User: How does a small protein grip a surface where greasy side chains lie among charges of both signs? The target is a phage tail assembly protein from Francisella, or possibly one domain of it, and the binder is a 94-residue minibinder.

Target: MNVEKIELRDEVELLDGKKTKTLELREPTRADLAAVHRVAKTDIAREDAMIIRLSGISQESLDNMPICDNNKVVYALEKMGAFDYDPKS

Starting binder: SNLTPEERKEMEDTIQLVVDAIQAGDEEDVKFFADHVIHEFPDNVLILLKAVLQAEKNAKTERAKELAEVALNMVERFLDKHFGLKPPGYWRNQ

Computed backbone of the complex, before any changes:
């Protein structure tokens, strides 16, 4: 199973209370999409929920994440196809 | 707190997902849904705490007891951060 590793400029806190500068995003599944859609109603909230689900980062750390780090995470999500199904034609 | 009926239902449904995940032994779901309750419904987090304490009491496996403790630790970290560090067990006795 492939894991995307992201080197952050700033340290973040995971849901278990541990701190890290290396965020690991595991491969998403359909169950992950279902969980995300259960708790999030906007595209931005769904993006956050997917990041939390795949990496275990806390919402508080995401809220305070510098844009430079956030851009790396979003790019990794896009590369993995972790957003909603909306393929362009 | 002043939750609309729709917000209260969403909170209660998500709390039930935490309880269900504890019983199922699904640590990822426990952390995911507990975090959601804590950050979306912070004024009502004691409702989550009480539900998880009941789930721990009802737990039939060591795995479920361990996951209840994971959720309790998440809630207590939040409460300590916002109300000041308390002695061990303080919040569980409220």

Model: It has to cover the nonpolar surface while giving nearby charges suitable partners. Here the binder's second helix lies against target residues including L15, V39 and R53, flanked by its first and fourth helices. All structures and outcomes we discuss are computed, not measured. Mutations always refer to the binder, and the residues they contact belong to the target.

User: What happens in the first step, E28K/K81N?

Model: E28 forms salt bridges with the target's R26 and R53, close to its acidic D32, while K81 pairs with E60. The variant ranks worse. K28 pairs with D32 but faces both arginines, and N81 has no lasting contact. Repulsion and lost salt bridges probably outweigh the new pairing.

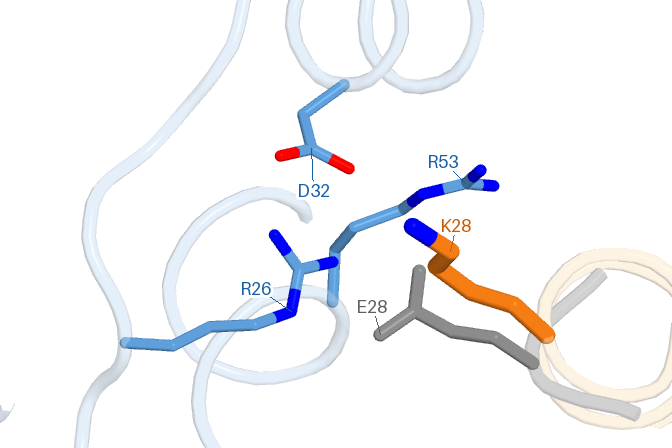
E28K beside target R26, D32 and R53, with the old side chain gray, the new one orange and target residues blue. Here and below, any dashes link polar atoms that lie close in one sampled model; the text goes by what most predictions agree on, which may be fewer bonds.

User: What about H36Y/K81N?

Model: H36 rests on the target's V39, and K81 pairs with E60. The modelled interaction gets weaker. Y36 adds a hydrogen bond to the V39 backbone and binder R77 gains a salt bridge to E13, but N81 loses E60 and binder F32 leaves I52. K81N is common to both setbacks, which makes it a suspect, though it never appears alone.

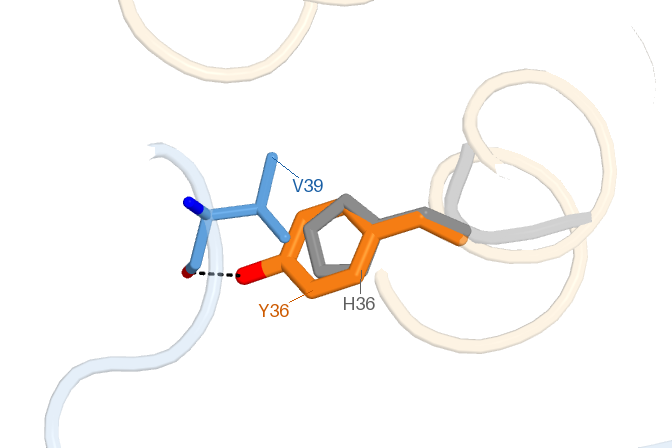
H36Y with target V39.

User: And D29W/F32V?

Model: D29 pairs with the target's R53. F32 sits in a pocket formed by A35, V36, V39, A49, I52 and R53. Predicted binding is greatly reduced, and the model finds no reliable placement for the binder. Valine is probably too small for the pocket, and tryptophan cannot replace the salt bridge; either could be responsible.

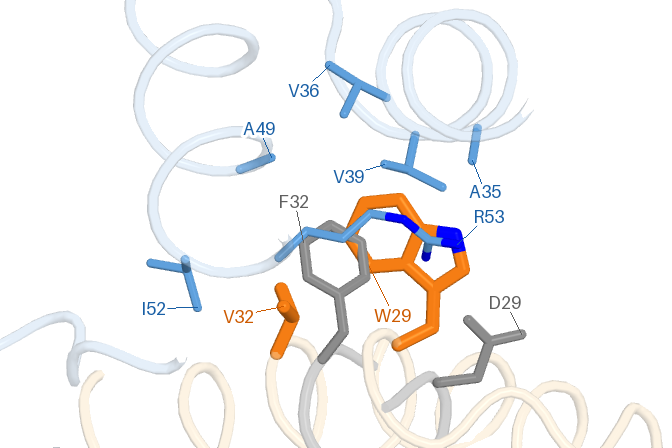
F32V and D29W with target A35, V36, V39, A49, I52 and R53.

User: How does E10W/F33M fare?

Model: E10 has a salt bridge to the target's K41, and F33 lies against V39. This pair ranks worse. W10 leans on K41 and M33 still touches V39, while binder D29 gains a salt bridge to R38 and binder H36 bonds to the V39 backbone. Losing the charge pair or the aromatic ring may cost more than those additions return.

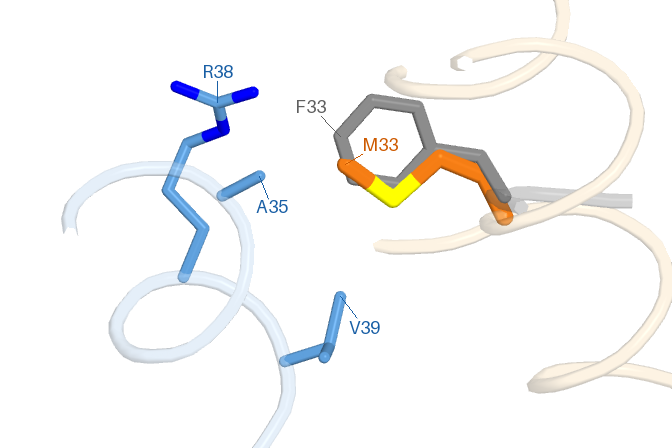
F33M with target A35, R38 and V39.

User: What does T14D/K31Q do?

Model: T14 has no persistent contact, and K31 lies against the target's L15. Predicted binding is improved, and this becomes the working design. D14 makes no firm contact and Q31 stays on L15, so direct contacts do not explain the gain. Both mutations make the binder more negative, which might suit the target's nearby arginines.

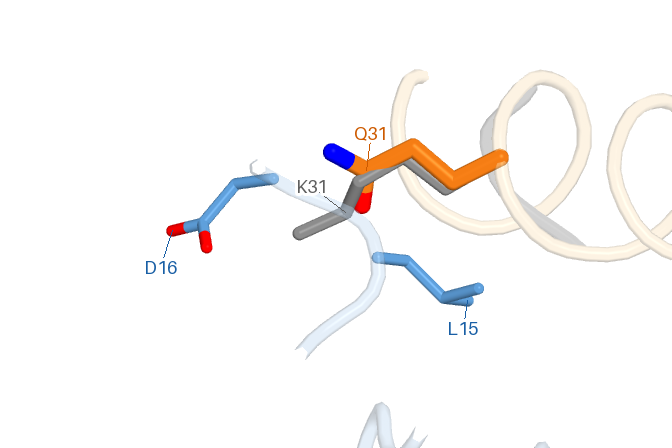
K31Q with target L15 and D16.

User: From there, what about D14H/Q31K/D43G/V52A?

Model: Of these, only Q31 has a steady contact, with the target's L15. The ranking is essentially unchanged, so the working design stays. H14 touches V39 and bonds to the R38 backbone, K31 keeps L15, and G43 and A52 make no contact. Elsewhere, binder L17 leaves R38, E28 stops packing against R53, and H39 loses a hydrogen bond to D63. Gains and losses may cancel.

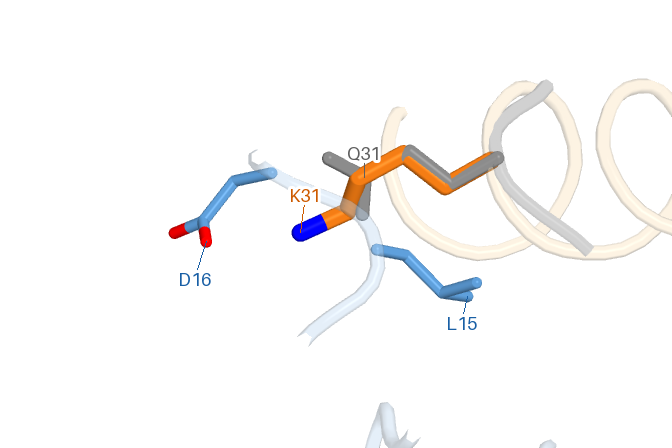
Q31K with target L15 and D16.

User: What comes of E10D/F33E?

Model: E10 now only grazes the target's K41, and F33 covers V39. The modelled interaction gets much weaker. D10 has no partner, and E33 forms a salt bridge with R38 but gives up V39. A carboxylate is a poor cover for a nonpolar side chain, which probably matters more than the new charge pair.

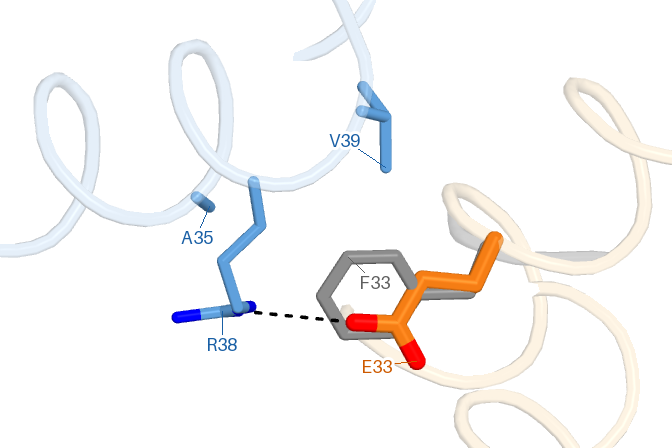
F33E with target A35, R38 and V39.

User: And the step E10W/Q31M/H36M/R77K?

Model: E10 skims the target's K41, Q31 touches L15 and H36 touches V39. R77 bonds to the L15 backbone and lies against G17. The combination ranks far worse. W10, M31 and M36 keep their neighbours, with M31 also reaching D16, but K77 trades the loop contacts for a salt bridge to E13. Binder K81 loses its own pairing with E13, and H39 loses D63. Lysine lacks arginine's flat hydrogen-bonding group, a plausible cause among several.

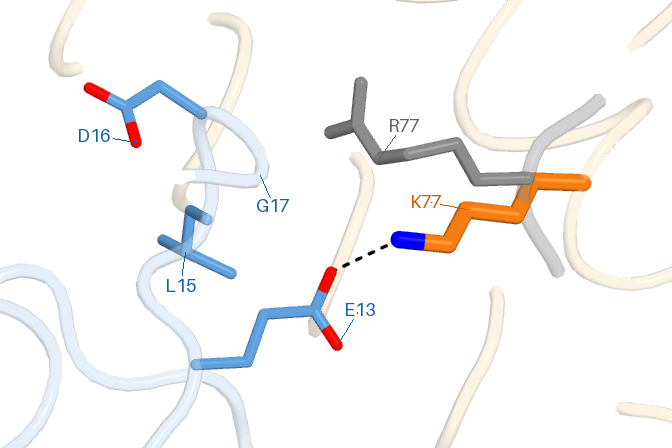
R77K with target E13, L15, D16 and G17.

User: How about V19I/F33Y/V52A/P87E?

Model: F33 lies on the target's V39, while the others have no regular contact. The modelled interaction gets stronger, and all four mutations enter the working design. Y33 keeps a ring on V39 and adds a hydrogen bond to R38; I19, A52 and E87 stay out of contact. Tyrosine suits a spot with both nonpolar and polar neighbours, although this step cannot separate its effect from the rest.

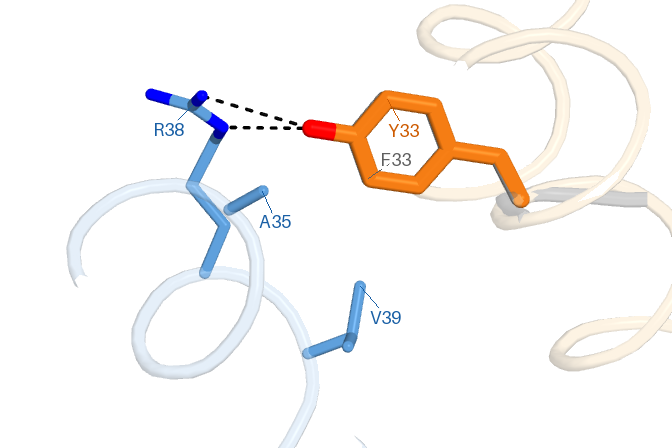
F33Y with target A35, R38 and V39.

User: What does L53E/D80E change?

Model: Neither L53, in the binder's third helix, nor D80, in its fourth, holds on to the target. Predicted binding is about the same, and the pair is not kept. Neither glutamate finds a partner, which probably explains the indifference.

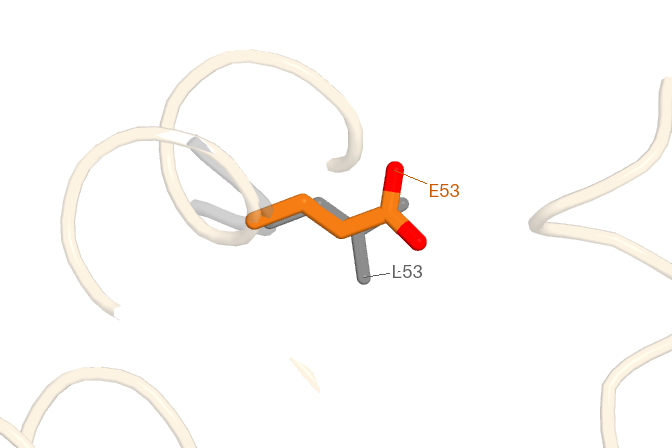
L53E, with no target residue near enough to draw.

User: What about D29Y/D35Q/R77S/K81R?

Model: D29 pairs with the target's R53, and D35 touches L15 and bonds to the Q59 backbone. R77 now holds E13 as well as L15 and G17, and K81 bridges E13 and E60. The variant ranks far worse, with no dependable pose. Removing charged partners on both sides of the interface is a likely cause, but individual blame is unclear.

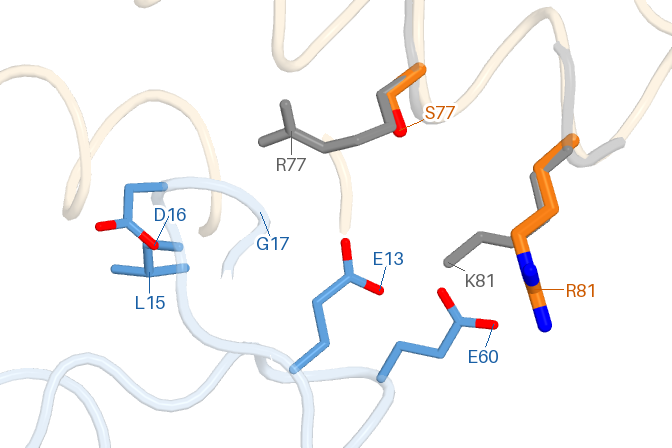
K81R and R77S, laid onto the earlier design's pose, with target E13, L15, D16, G17 and E60.

User: And D43Y/L53E?

Model: D43, in a binder loop, and L53 both lack stable target contacts. The ranking hardly moves, and the working design stands. Y43 and E53 engage nothing either, so these positions seem to matter little to the interface.

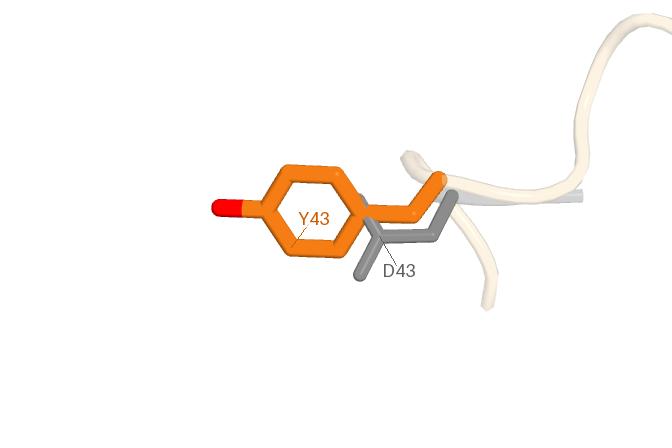
D43Y, with no target residue within drawing range.

User: Where does L17I/E28W/R77K/K81F lead?

Model: L17 rests on the target's R38, and E28 pairs with R26 and R53. R77 holds E13, L15 and G17, and K81 pairs with E13 and E60. Predicted binding falls sharply. I17 keeps R38, and W28 lies against R53 and G56 with a bond to the R53 backbone. K77 retains only E13, F81 merely brushes E60, and binder F32 loses A35 and V36. The added bulk apparently cannot replace the salt bridges and may disturb the pocket.

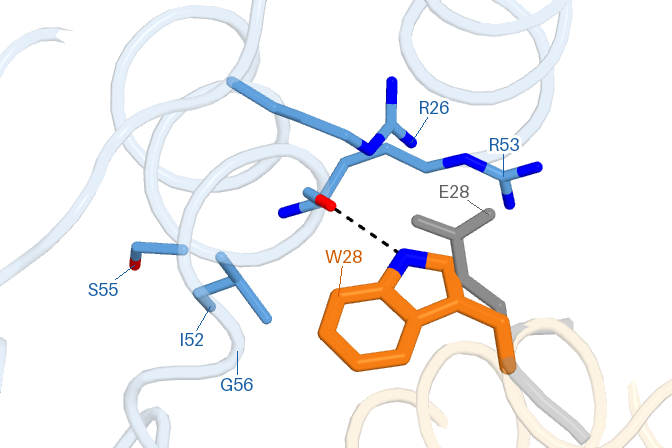
E28W with target R26, I52, R53, S55 and G56.

User: What happens with L17D/Y33M/H36W/H39L?

Model: L17 and Y33 both contact the target's R38, Y33 and H36 cover V39, and H39 touches Q59 and bonds to D63. The modelled interaction becomes far weaker. D17 pairs with R38, M33 and W36 touch V39, W36 reaches A40, and L39 keeps Q59. However, the hydrogen bonds from positions 33 and 39 vanish, as do binder contacts from F32 to I52, D35 to Q59 and R77 to E13. Such scattered losses suggest a poorer overall fit.

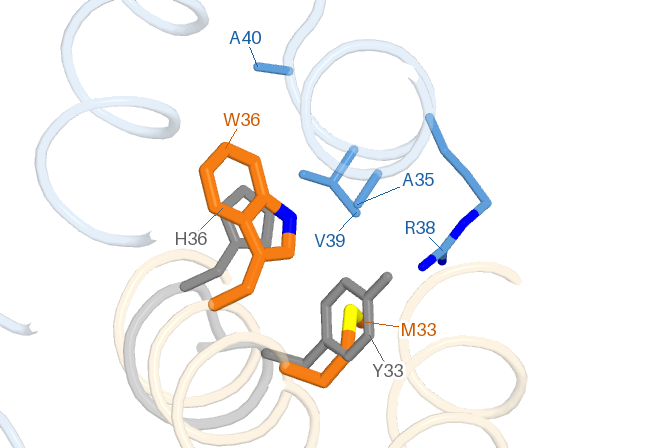
Y33M and H36W with target A35, R38, V39 and A40.

User: And L17N/F32W/Y33Q/R77F?

Model: L17 touches the target's R38, F32 fills the pocket, Y33 spans R38 and V39, and R77 holds E13, L15 and G17. Predicted binding is severely reduced, and the binder's position becomes uncertain. With no trustworthy contacts to read, I can only infer that too much of the interface changes at once.

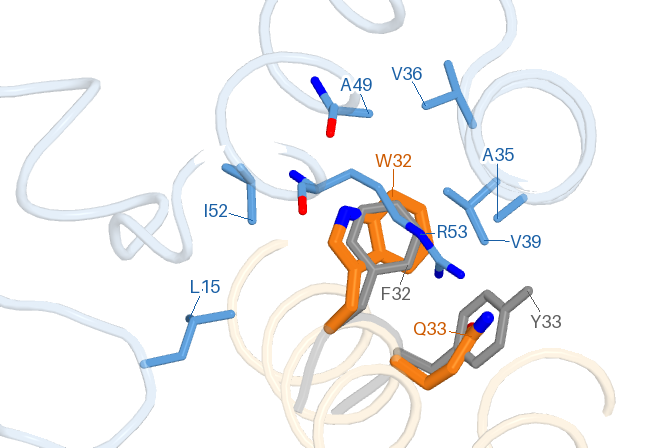
F32W and Y33Q, laid onto the earlier design's pose, with target L15, A35, V36, V39, A49, I52 and R53.

User: How does E28Y/Y33H do?

Model: E28 pairs with the target's R26 and R53, while Y33 bonds to R38 and covers V39. It ranks much worse. Y28 lies on R53 and bonds to its backbone, but the salt bridges are gone, and H33 scarcely reaches V39. Binder F32 again loses A35 and V36, as it does alongside W28, hinting that a large ring at 28 unseats it.

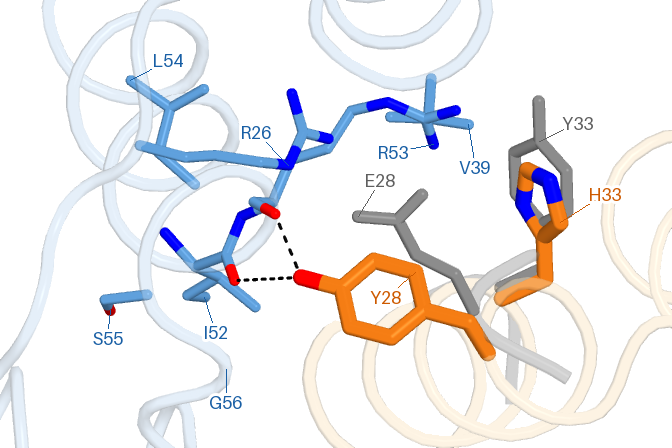
E28Y and Y33H with target R26, V39, I52 and R53.

User: What about D14G/L17Q/E28L/F32W?

Model: D14 lightly brushes the target's V39, L17 rests on R38, E28 pairs with R26 and R53, and F32 occupies the pocket. The modelled interaction gets weaker. G14, Q17 and L28 lack steady contacts, and binder Y33 loses its bond to R38. W32 keeps the pocket contacts and adds a bond to the A49 backbone. Tryptophan can evidently fit, so the losses around it may explain the decline.

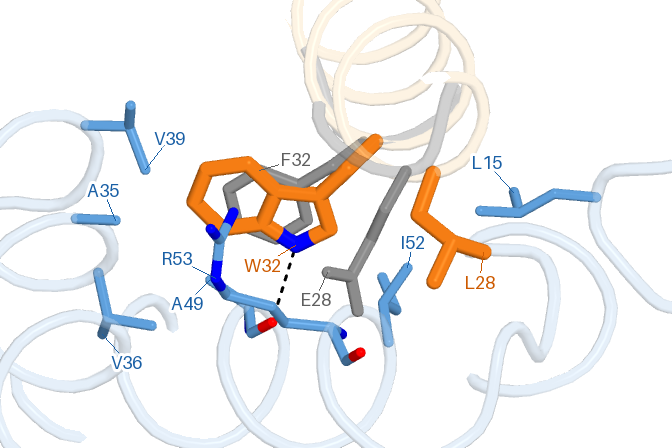
F32W and E28L with target L15, A35, V36, V39, A49, I52 and R53.

User: Which design comes out best overall?

Model: The one carrying T14D/V19I/K31Q/F33Y/V52A/P87E. It ranks better than the start, and its interface is predicted with confidence.

Final binder: SNLTPEERKEMEDDIQLVIDAIQAGDEEDVQFYADHVIHEFPDNVLILLKAALQAEKNAKTERAKELAEVALNMVERFLDKHFGLKEPGYWRNQ

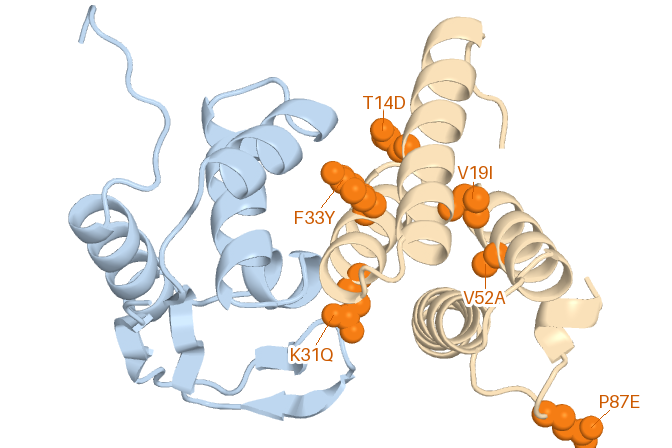
The final complex, with the target pale blue, the binder pale orange and side chains that differ from the start shown as orange spheres.

User: So what does this target want from a binder?

Model: The predictions favor an aromatic core edged by matched charges, though every step combines mutations, so individual preferences are inferences. Binder position 32 suits phenylalanine in the pocket between the target's V36, V39 and I52. Position 33 suits tyrosine, covering V39 and bonding to R38, with L17 and H36 packing alongside.

On one side, acidic E28 and D29 meet the target's R53, with E28 also reaching R26. On the other, R77 holds E13 and the loop at L15, while K81 pairs with E13 and E60. Binder Q31 and D35 lie against L15, and H39 supplies a hydrogen bond to D63.

The predictions argue against a positive charge or large ring at 28, a small side chain at 32, replacing the six-membered ring at 33, and giving up arginine at 77 or lysine at 81. Above all, they disfavor gaining a new contact at the expense of the existing packing and salt bridges.